User: A phenylalanine sits on a helix of my target, a bacteriophage protein from Pseudomonadota, with glycines and charged residues around it. My binder is a nanobody directed at that site, numbered sequentially rather than by an antibody scheme.

Target: MNNEKEIRWVGSSYDDILEFPAEARREAGFQLGRLQVGLDPEDWKPFDDLGPGVREVRIRDARGIYRVMYVAKFEEAIYVLHCFQKQTQATSKQDKEVTAVRYRAIVRERKAQT

Starting binder: EVQLVESGGGLVQPGGSLRLSCAASGFTLSDYYDSWVRQAPGKGLEWIGRISNLGSTYYNPSLKSLVTISRDNSKNTLYLQMNSLRAEDTATYYCATLKESEYVLFRMYWGQGTTVTVSS

This is the structural model for those sequences.
């Protein structure tokens, strides 16, 4: 079929998405599948202050509000930076910092390979 | 052995209607998100729409009034109803399902496609 862009899971992001309720995980997987074939997620928001091209996939579920932070601008892969449930304002600030740290780590790692 | 097989394509006149089918084997369609995608000759993929495991649908806004996606769970079959067809709808139509696989969290599985030609 067509080449699907690879997904690379940064830090604990893979384990974190596995903790999503089944329906939220399916929705997240579907939105990531859209990214793999060059489409935008159905509901997303930019977060360029955490890193150029960083975006948030927005998932609402009966058990809560879930977020998947990613960057897809790099040619080789879609990087999933952070997956989390929105619970409190304090957690939201920590989730932003996790995302930004992982974005910078990816940029550093990509430079080391050039 | 996951398999998706599209059928129902063919030649149809402008203004006509056509229903495509996608029969699944090796897994249950209603456990996953199932989609229709098309590719016109020489063009990229165009997402038509999807139906969730719970039955909710979402369509490409530019095609929303012309298409309907449904699923018959007893037949493990996905359908695409297309109405008011025009020459620009000439394409190969694929069904696709996002499913867990043994070695990755999610993988997109595709059928072989069925060709629709809209011509006088």
């Amino acid at each position: 079929m067509n080449n699907e862009k690879e997904i690379r899971w940064v830090g604990s992001s893979y384990d974190d998405i596995l903790e999503f309720p089944a329906e939220a995980r399916r929705e997240a997987g579907f939105q990531l599948g859209r990214l793999q074939v060059g489409l935008d997620p159905e509901d997303w928001k930019p977060f360029d202050d955490l890193g150029p091209g960083v975006r948030e996939v927005r998932i609402r579920d009966a058990r809560g509000i879930y977020r998947v932070m990613y960057v897809a601008k790099f040619e080789e892969a879609i990087y999933v930076l952070h997956c989390f449930q929105k619970q409190t304002q304090a957690t939201s600030k920590q989730d932003k910092e996790v995302t930004a740290v992982r974005y910078r780590a990816i940029v550093r790692e990509r430079k080391a390979q050039t | 052995e996951v398999q998706l097989v599209e059928s129902g394509g063919g030649l149809v006149q402008p203004g006509g209607s056509l229903r495509l089918s996608c029969a699944a084997s090796g897994f249950t369609l209603s456990d996953y998100y199932d989609s229709w995608v098309r590719q016109a000759p020489g063009k990229g993929l165009e997402w038509i729409g999807r139906i969730s495991n719970l039955g909710s649908t979402y369509y490409n806004p530019s095609l929303k009034s012309l298409v309907t996606i449904s699923r018959d769970n007893s037949k493990n079959t996905l359908y695409l109803q297309m109405n008011s067809l025009r020459a620009e709808d000439t394409a190969t139509y694929y069904c696709a399902t996002l499913k867990e696989s043994e070695y990755v969290l999610f993988r997109m599985y595709w059928g072989q496609g069925t060709t629709v030609t809209v011509s006088s």

Model: That is target F30, contacted at the start by binder Y33 in CDR1, W47 in the framework, R50 in CDR2 and L98 in CDR3. The structures and the direction of every binding change are computed, with no confirmation by measurement.

User: Binder M108 in CDR3 rests against target G33. Would M108→F make it bind any differently?

Model: Yes, more strongly, by prediction. F108 keeps target G33 and adds target F30. Glycine leaves room on a helix surface, and the ring probably fills it while meeting its aromatic neighbour. This candidate becomes the working design, the basis for further comparison.

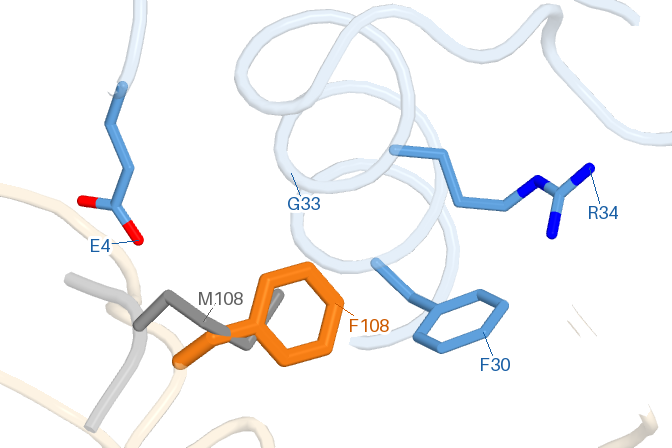
M108→F beside target E4, F30, G33 and R34, with the old side chain gray, the new one orange and the target blue. These views use one predicted model apiece and draw its polar contacts as dashes; some don't hold up in repeat predictions, and the text doesn't count them.

User: In CDR3, Y103 has no stable contact and V104 grazes target Y14. Is binding lower or higher after Y103→I with V104→G?

Model: Predicted binding is higher, and both are kept. I103 brushes target Y14 and L18, and G104 brushes target L18 and R25. Binder L45 gains target V37 and binder F106 gains target R25, so the slimmer loop may settle better, though neither substitution can be credited alone.

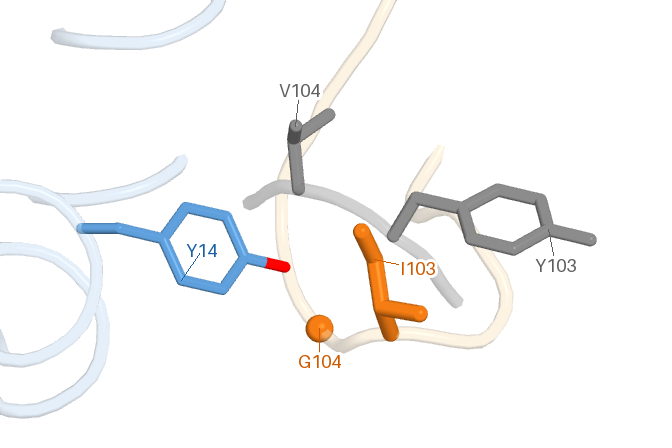
Y103→I and V104→G near target Y14, with the old binder overlaid on the new pose.

User: S52 in CDR2 makes no lasting target contact. Does S52→T favour binding or disfavour it?

Model: It favours binding in the model, and is carried forward. T52 makes no lasting contact either, so the contacts don't explain the gain.

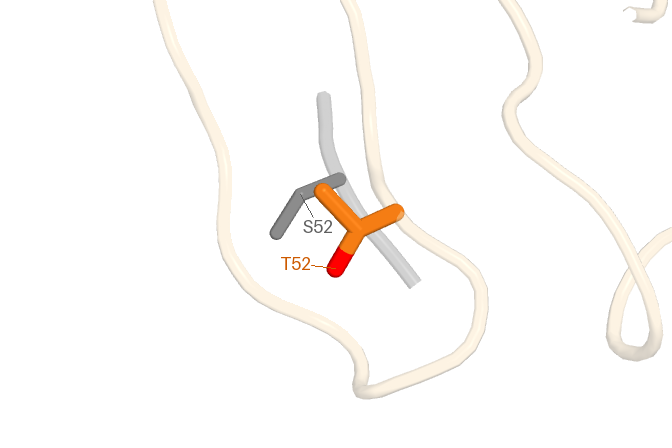
S52→T, with no target residue close enough to draw.

User: Binder L98 lies against target R26, G29 and F30, while G104 skims target L18 and R25. Would it bind better or worse after L98→W with G104→F?

Model: Far worse, the prediction says, so neither stays. W98 meets target F30 and G33, and F104 spreads across target W9, Y14, I17, L18, R25 and G29. However, binder E100 loses its salt bridge to target R25, and binder L105 loses target Y14. The added bulk may displace its neighbours.

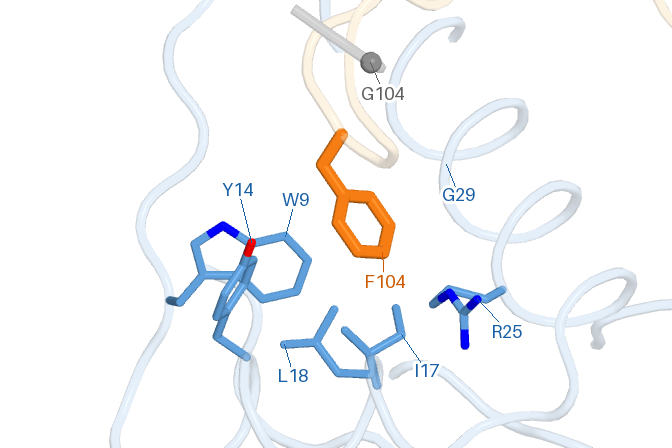
G104→F among target W9, Y14, I17, L18, R25 and G29, with the old binder overlaid on the new pose.

User: Binder F108 covers target F30 and G33. Determine whether binding rises after F108→E.

Model: No, computed binding falls steeply, and F108 stays. No reliable pose emerges, so new contacts can't be described. Burying a carboxylate against this nonpolar patch is probably costly.

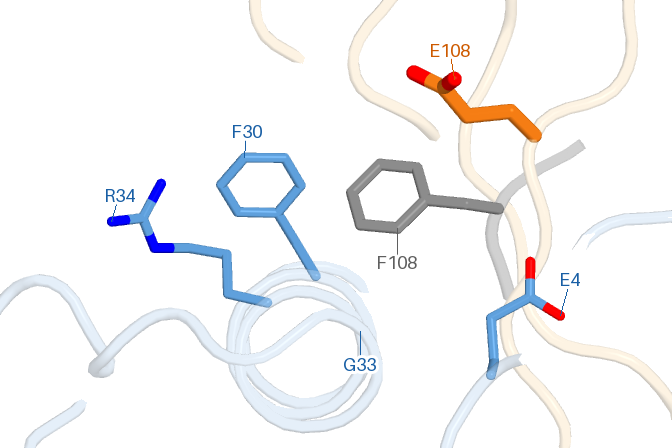
F108→E with target E4, F30, G33 and R34.

User: Neither Y32 in CDR1 nor T57 in CDR2 steadily touches the target. Do Y32→H and T57→I make a better or a worse binder?

Model: A better one, as modelled, and both join the working design. H32 lightly touches target R26, I57 has no steady partner, and binder W110 loses target V37. These changes offer no clear reason for the improvement.

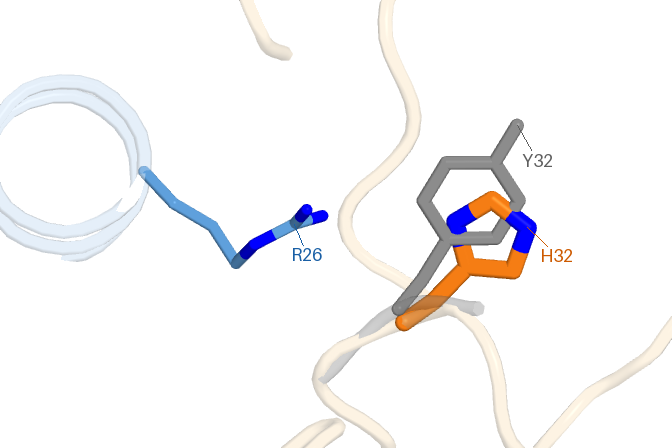
Y32→H near target R26.

User: F106 in CDR3 leans on target R25 and R26. Would F106→D change how strongly it binds?

Model: Yes, it is predicted to bind much more weakly, so F106 remains. D106 only grazes target Q36, pairing with neither arginine, and binder L98 loses target R26 and G29. Arginine also offers a hydrocarbon stem and a flat face, which a ring presumably uses better than aspartate can.

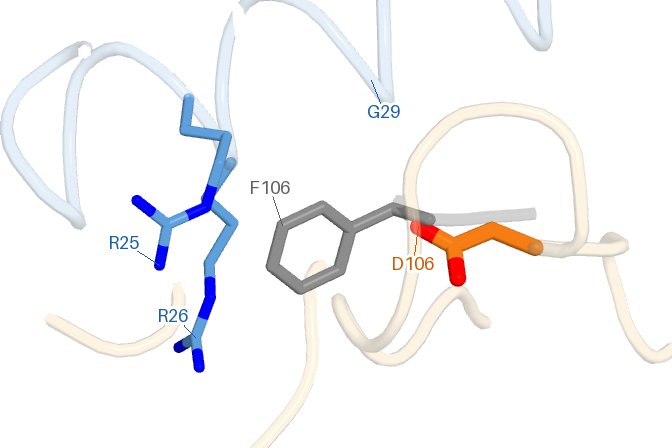
F106→D beside target R25, R26 and G29.

User: Binder G104 brushes target L18 and R25, and F108 sits on target F30 and G33. Is binding lower or higher after G104→Y with F108→Y?

Model: Much lower in the prediction, and both are dropped. Y104 finds no stable contact. Y108 keeps target G33 and hydrogen-bonds to the backbone of target F30 instead of packing against it, while binder I103 loses a backbone hydrogen bond to target Y14. Either bulk at 104 or the hydroxyl at 108 could be responsible.

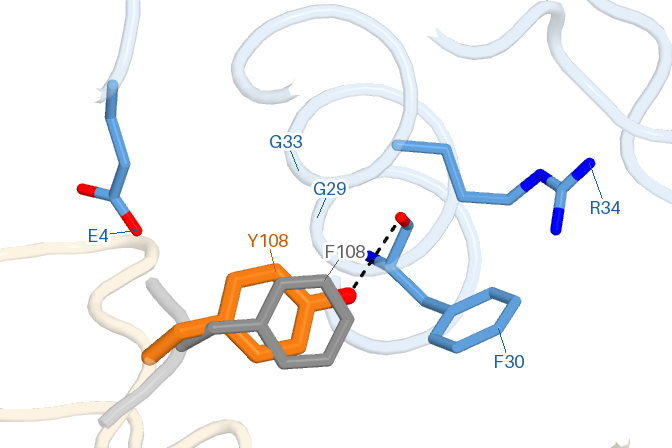
F108→Y with target E4, G29, F30, G33 and R34.

User: In CDR3, L98 contacts target R26, G29 and F30, and E102 has no regular partner. Does L98→E with E102→D favour binding or disfavour it?

Model: The pair strongly disfavours modelled binding and is discarded. E98 forms a salt bridge with target R26 but gives up G29 and F30. Binder F106 also shifts from target R25 and R26 to G29. The new charge pair seemingly can't repay the lost packing.

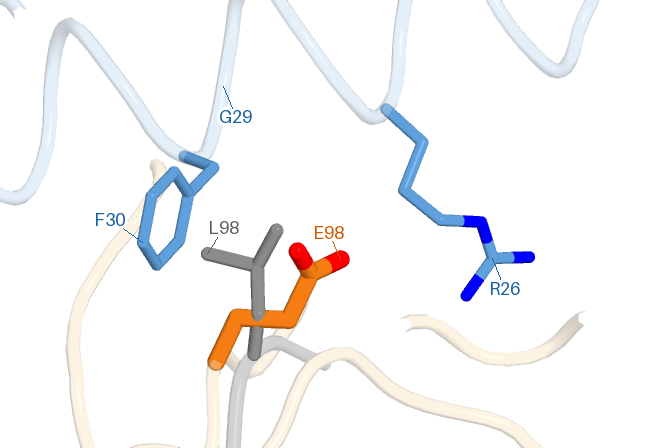
L98→E beside target R26, G29 and F30.

User: S56 in CDR2 has no persistent contact. Would the nanobody bind better or worse after S56→T?

Model: Neither; binding is expected to be similar. T56 doesn't engage the target either, which probably explains it. The working design keeps S56.

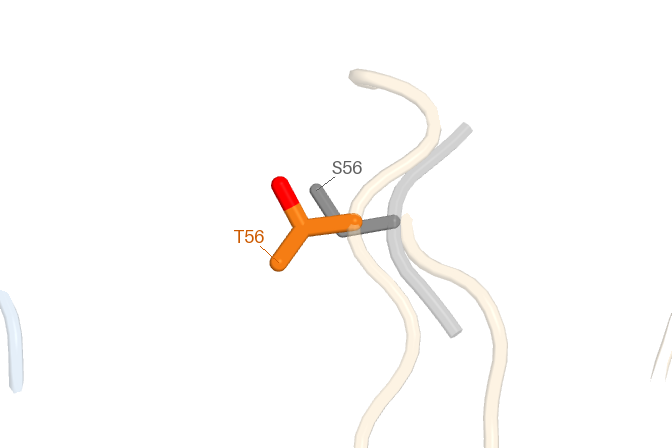
S56→T, with no target residue within drawing range.

User: In CDR1, D31 has a backbone hydrogen bond to target R26. Binder Y33 lies across target R26, E27 and F30, hydrogen-bonding to E27. Determine whether binding rises after D31→T with Y33→K.

Model: No, predicted binding falls sharply, and neither is kept. T31 loses its contact and K33 retains only target R26. Losing the ring and its hydrogen bond is a plausible cause, though this candidate doesn't separate the substitutions.

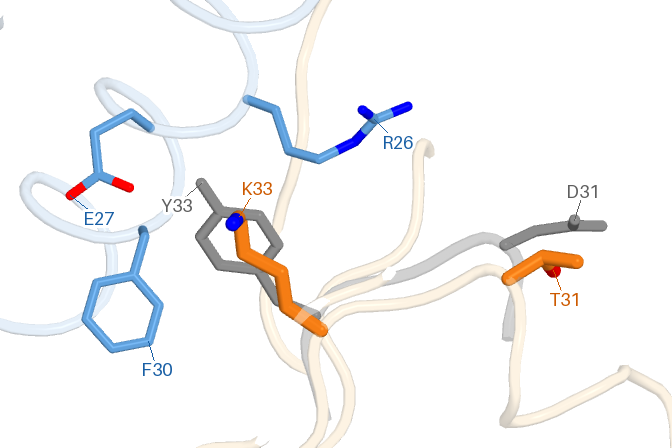
D31→T and Y33→K near target R26, E27 and F30.

User: In CDR3, S101 has no steady contact and R107 forms a salt bridge with target E4. Do S101→I and R107→K give a better or a worse binder?

Model: A better binder, by computation, so both go forward. Neither new residue holds a target contact, and the salt bridge disappears. Elsewhere, binder L54, I103 and F106 gain packing against target E23, L18 and G29 respectively, while binder L98 loses target R26. The benefit may come indirectly, through loop shape.

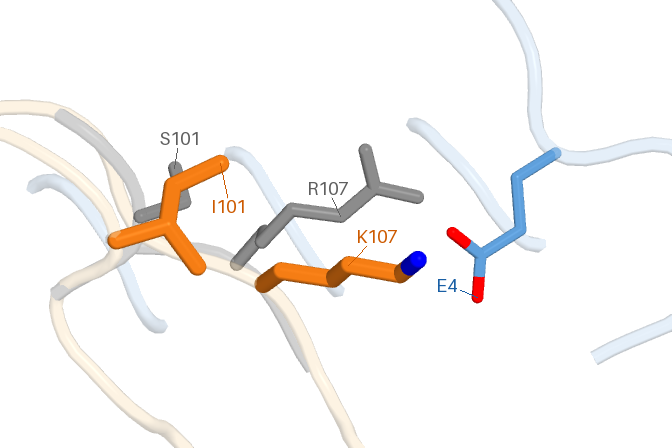
S101→I and R107→K with target E4.

User: N53 in CDR2 hydrogen-bonds to target E23 and R26 and rests against the latter. Would N53→R leave it binding any differently?

Model: Yes, more weakly in the model, so N53 stays. R53 makes a salt bridge with target E23 but brings positive charge close to target R26, and binder L54 loses target E23. A neutral amide probably suits a spot between opposite charges better.

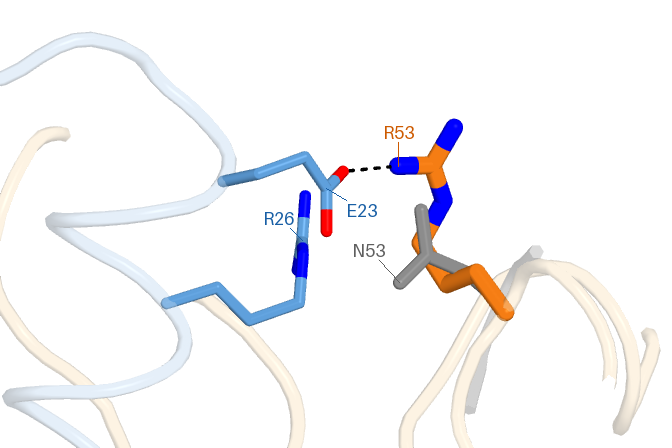
N53→R beside target E23 and R26.

User: Binder Y33 spans target R26, E27 and F30, with its hydrogen bond to E27. Is binding lower or higher after Y33→P?

Model: Computed binding is far lower, and Y33 is retained. P33 reaches only target R26, and binder L105 comes away from target W9 and Y14. Proline has neither the aromatic ring nor the hydroxyl, and may also distort the loop.

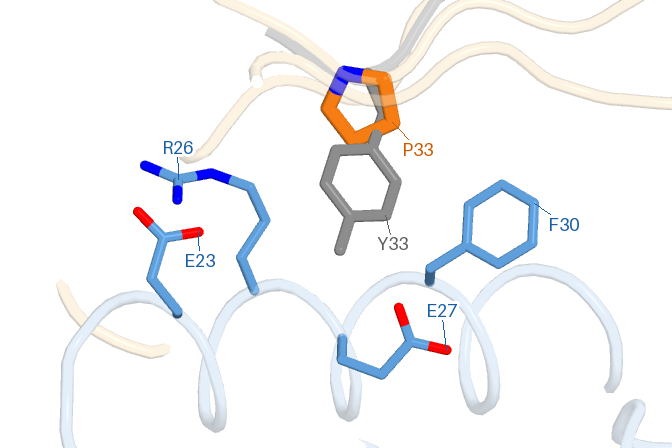
Y33→P with target E23, R26, E27 and F30.

User: L105 in CDR3 nestles against target W9 and Y14. Does L105→I favour binding or disfavour it?

Model: Neither, it seems from the prediction, so L105 stays. I105 touches the same aromatics, although binder N53 loses its hydrogen bond to target E23. This patch apparently accepts either aliphatic shape.

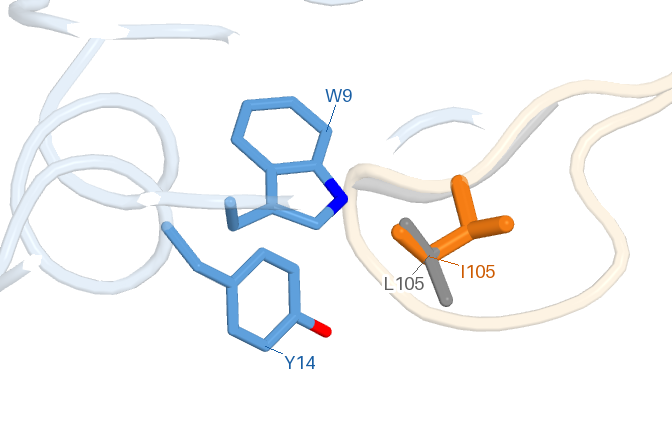
L105→I against target W9 and Y14.

User: Binder Y33 still holds target R26, E27 and F30, and L105 holds target W9 and Y14. Would binding be better or worse after Y33→D with L105→D?

Model: Far worse, as predicted here, and both are rejected. D33 keeps target R26 but sits near the like charge of target E27, while D105 merely grazes target Y14. Each trades nonpolar surface for charge, so both may contribute.

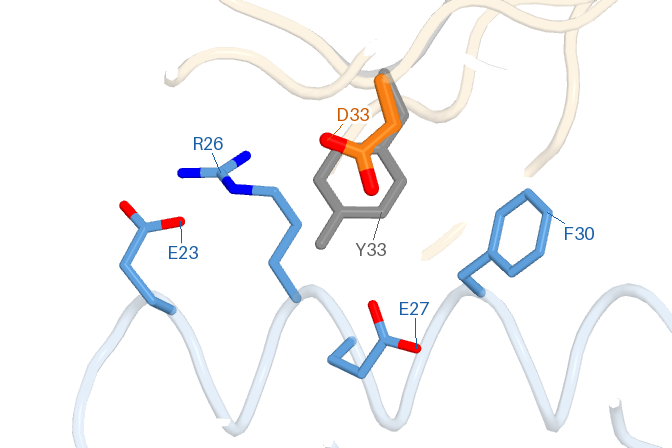
Y33→D near target E23, R26, E27 and F30.

User: Binder D31 now only brushes target R26. Determine whether binding rises after D31→Y.

Model: No, modelled binding stays flat, and D31 remains. Y31 touches target R26 just as lightly, suggesting a tolerant position at the rim.

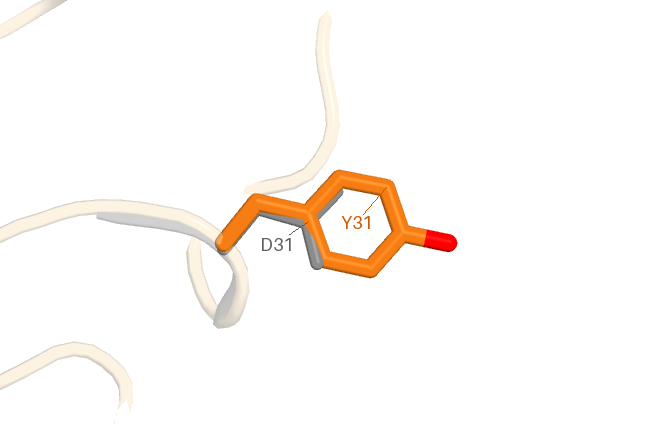
D31→Y, with no target residue near enough to show.

User: Binder N53 bridges target E23 and R26, and F108 covers target F30 and G33. Does N53→D with F108→M make a better or a worse binder?

Model: A worse one by prediction, so the working design stands. D53 forms a salt bridge with target R26 but loses E23, and M108 only skims target E4 and G33. That fits the earlier advantage of phenylalanine over methionine, while leaving the aspartate's own effect uncertain.

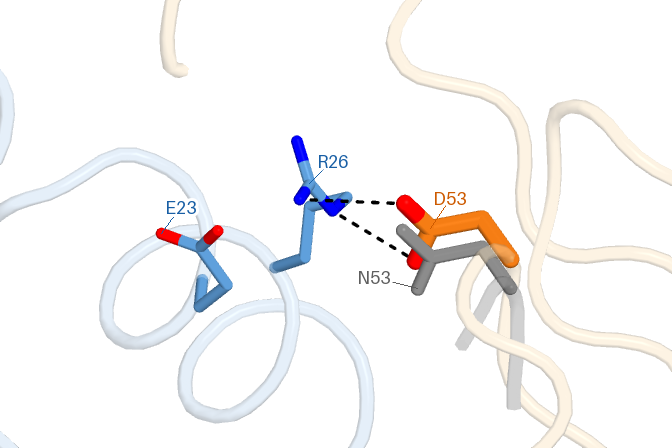
N53→D beside target E23 and R26.

User: Binder F106 now lies along target R25, R26 and G29. Would F106→I make any difference to binding?

Model: Yes, it is expected to be much weaker, and F106 stays. I106 keeps target G29 but leaves the arginines for target I7 and L32. Hydrogen bonds from binder N53 to target R26 and from binder I103 to target Y14 also go. Since aspartate fares badly too, the flat ring probably matters beyond simple hydrophobicity.

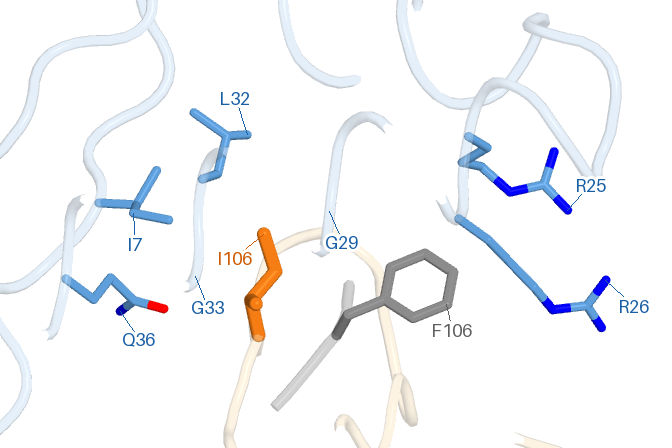
F106→I among target I7, R25, R26, G29, L32, G33 and Q36.

User: Which candidate is best overall?

Model: The working design carrying Y32→H, S52→T, T57→I, S101→I, Y103→I, V104→G, R107→K and M108→F. It is predicted to bind far better than the start, with a confidently modelled interface.

Final binder: EVQLVESGGGLVQPGGSLRLSCAASGFTLSDHYDSWVRQAPGKGLEWIGRITNLGSIYYNPSLKSLVTISRDNSKNTLYLQMNSLRAEDTATYYCATLKEIEIGLFKFYWGQGTTVTVSS

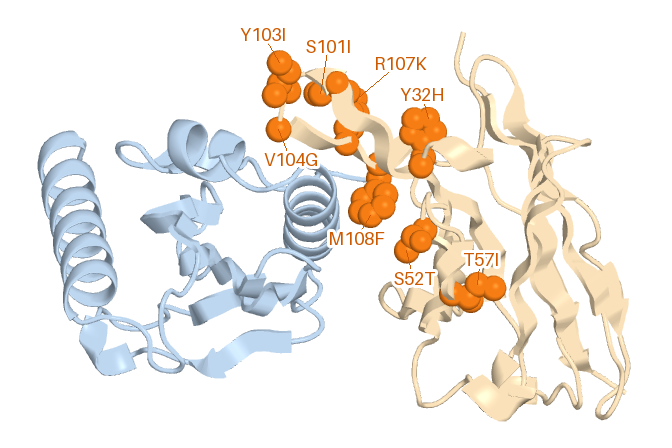
The final complex, with the target pale blue, the binder pale orange and side chains that differ from the start as orange spheres.

User: What does this target want from a binder?

Model: The predictions favour aromatic and nonpolar cover over the target helix from R25 to G33, centred on F30. On the binder, that means tyrosine at 33, which also hydrogen-bonds to target E27, and phenylalanine at 106 and 108. Leucine at 98 and glycine at 104 look preferable too, though they change only in paired substitutions.

Binder 105 takes leucine or isoleucine against target W9 and Y14, and binder 53 appears to suit neutral asparagine between target E23 and R26. Framework L45, W47, Y94 and W110 extend the interface, and binder R50 forms salt bridges with target E27 and E42, but no candidate tests them. Binder 31 and 56 tolerate their single substitutions.

The predictions argue against putting charge into the packing positions, even where a salt bridge is on offer, against removing the rings at binder 33, 106 or 108, and, more tentatively, against crowding binder 98 and 104 with large aromatics.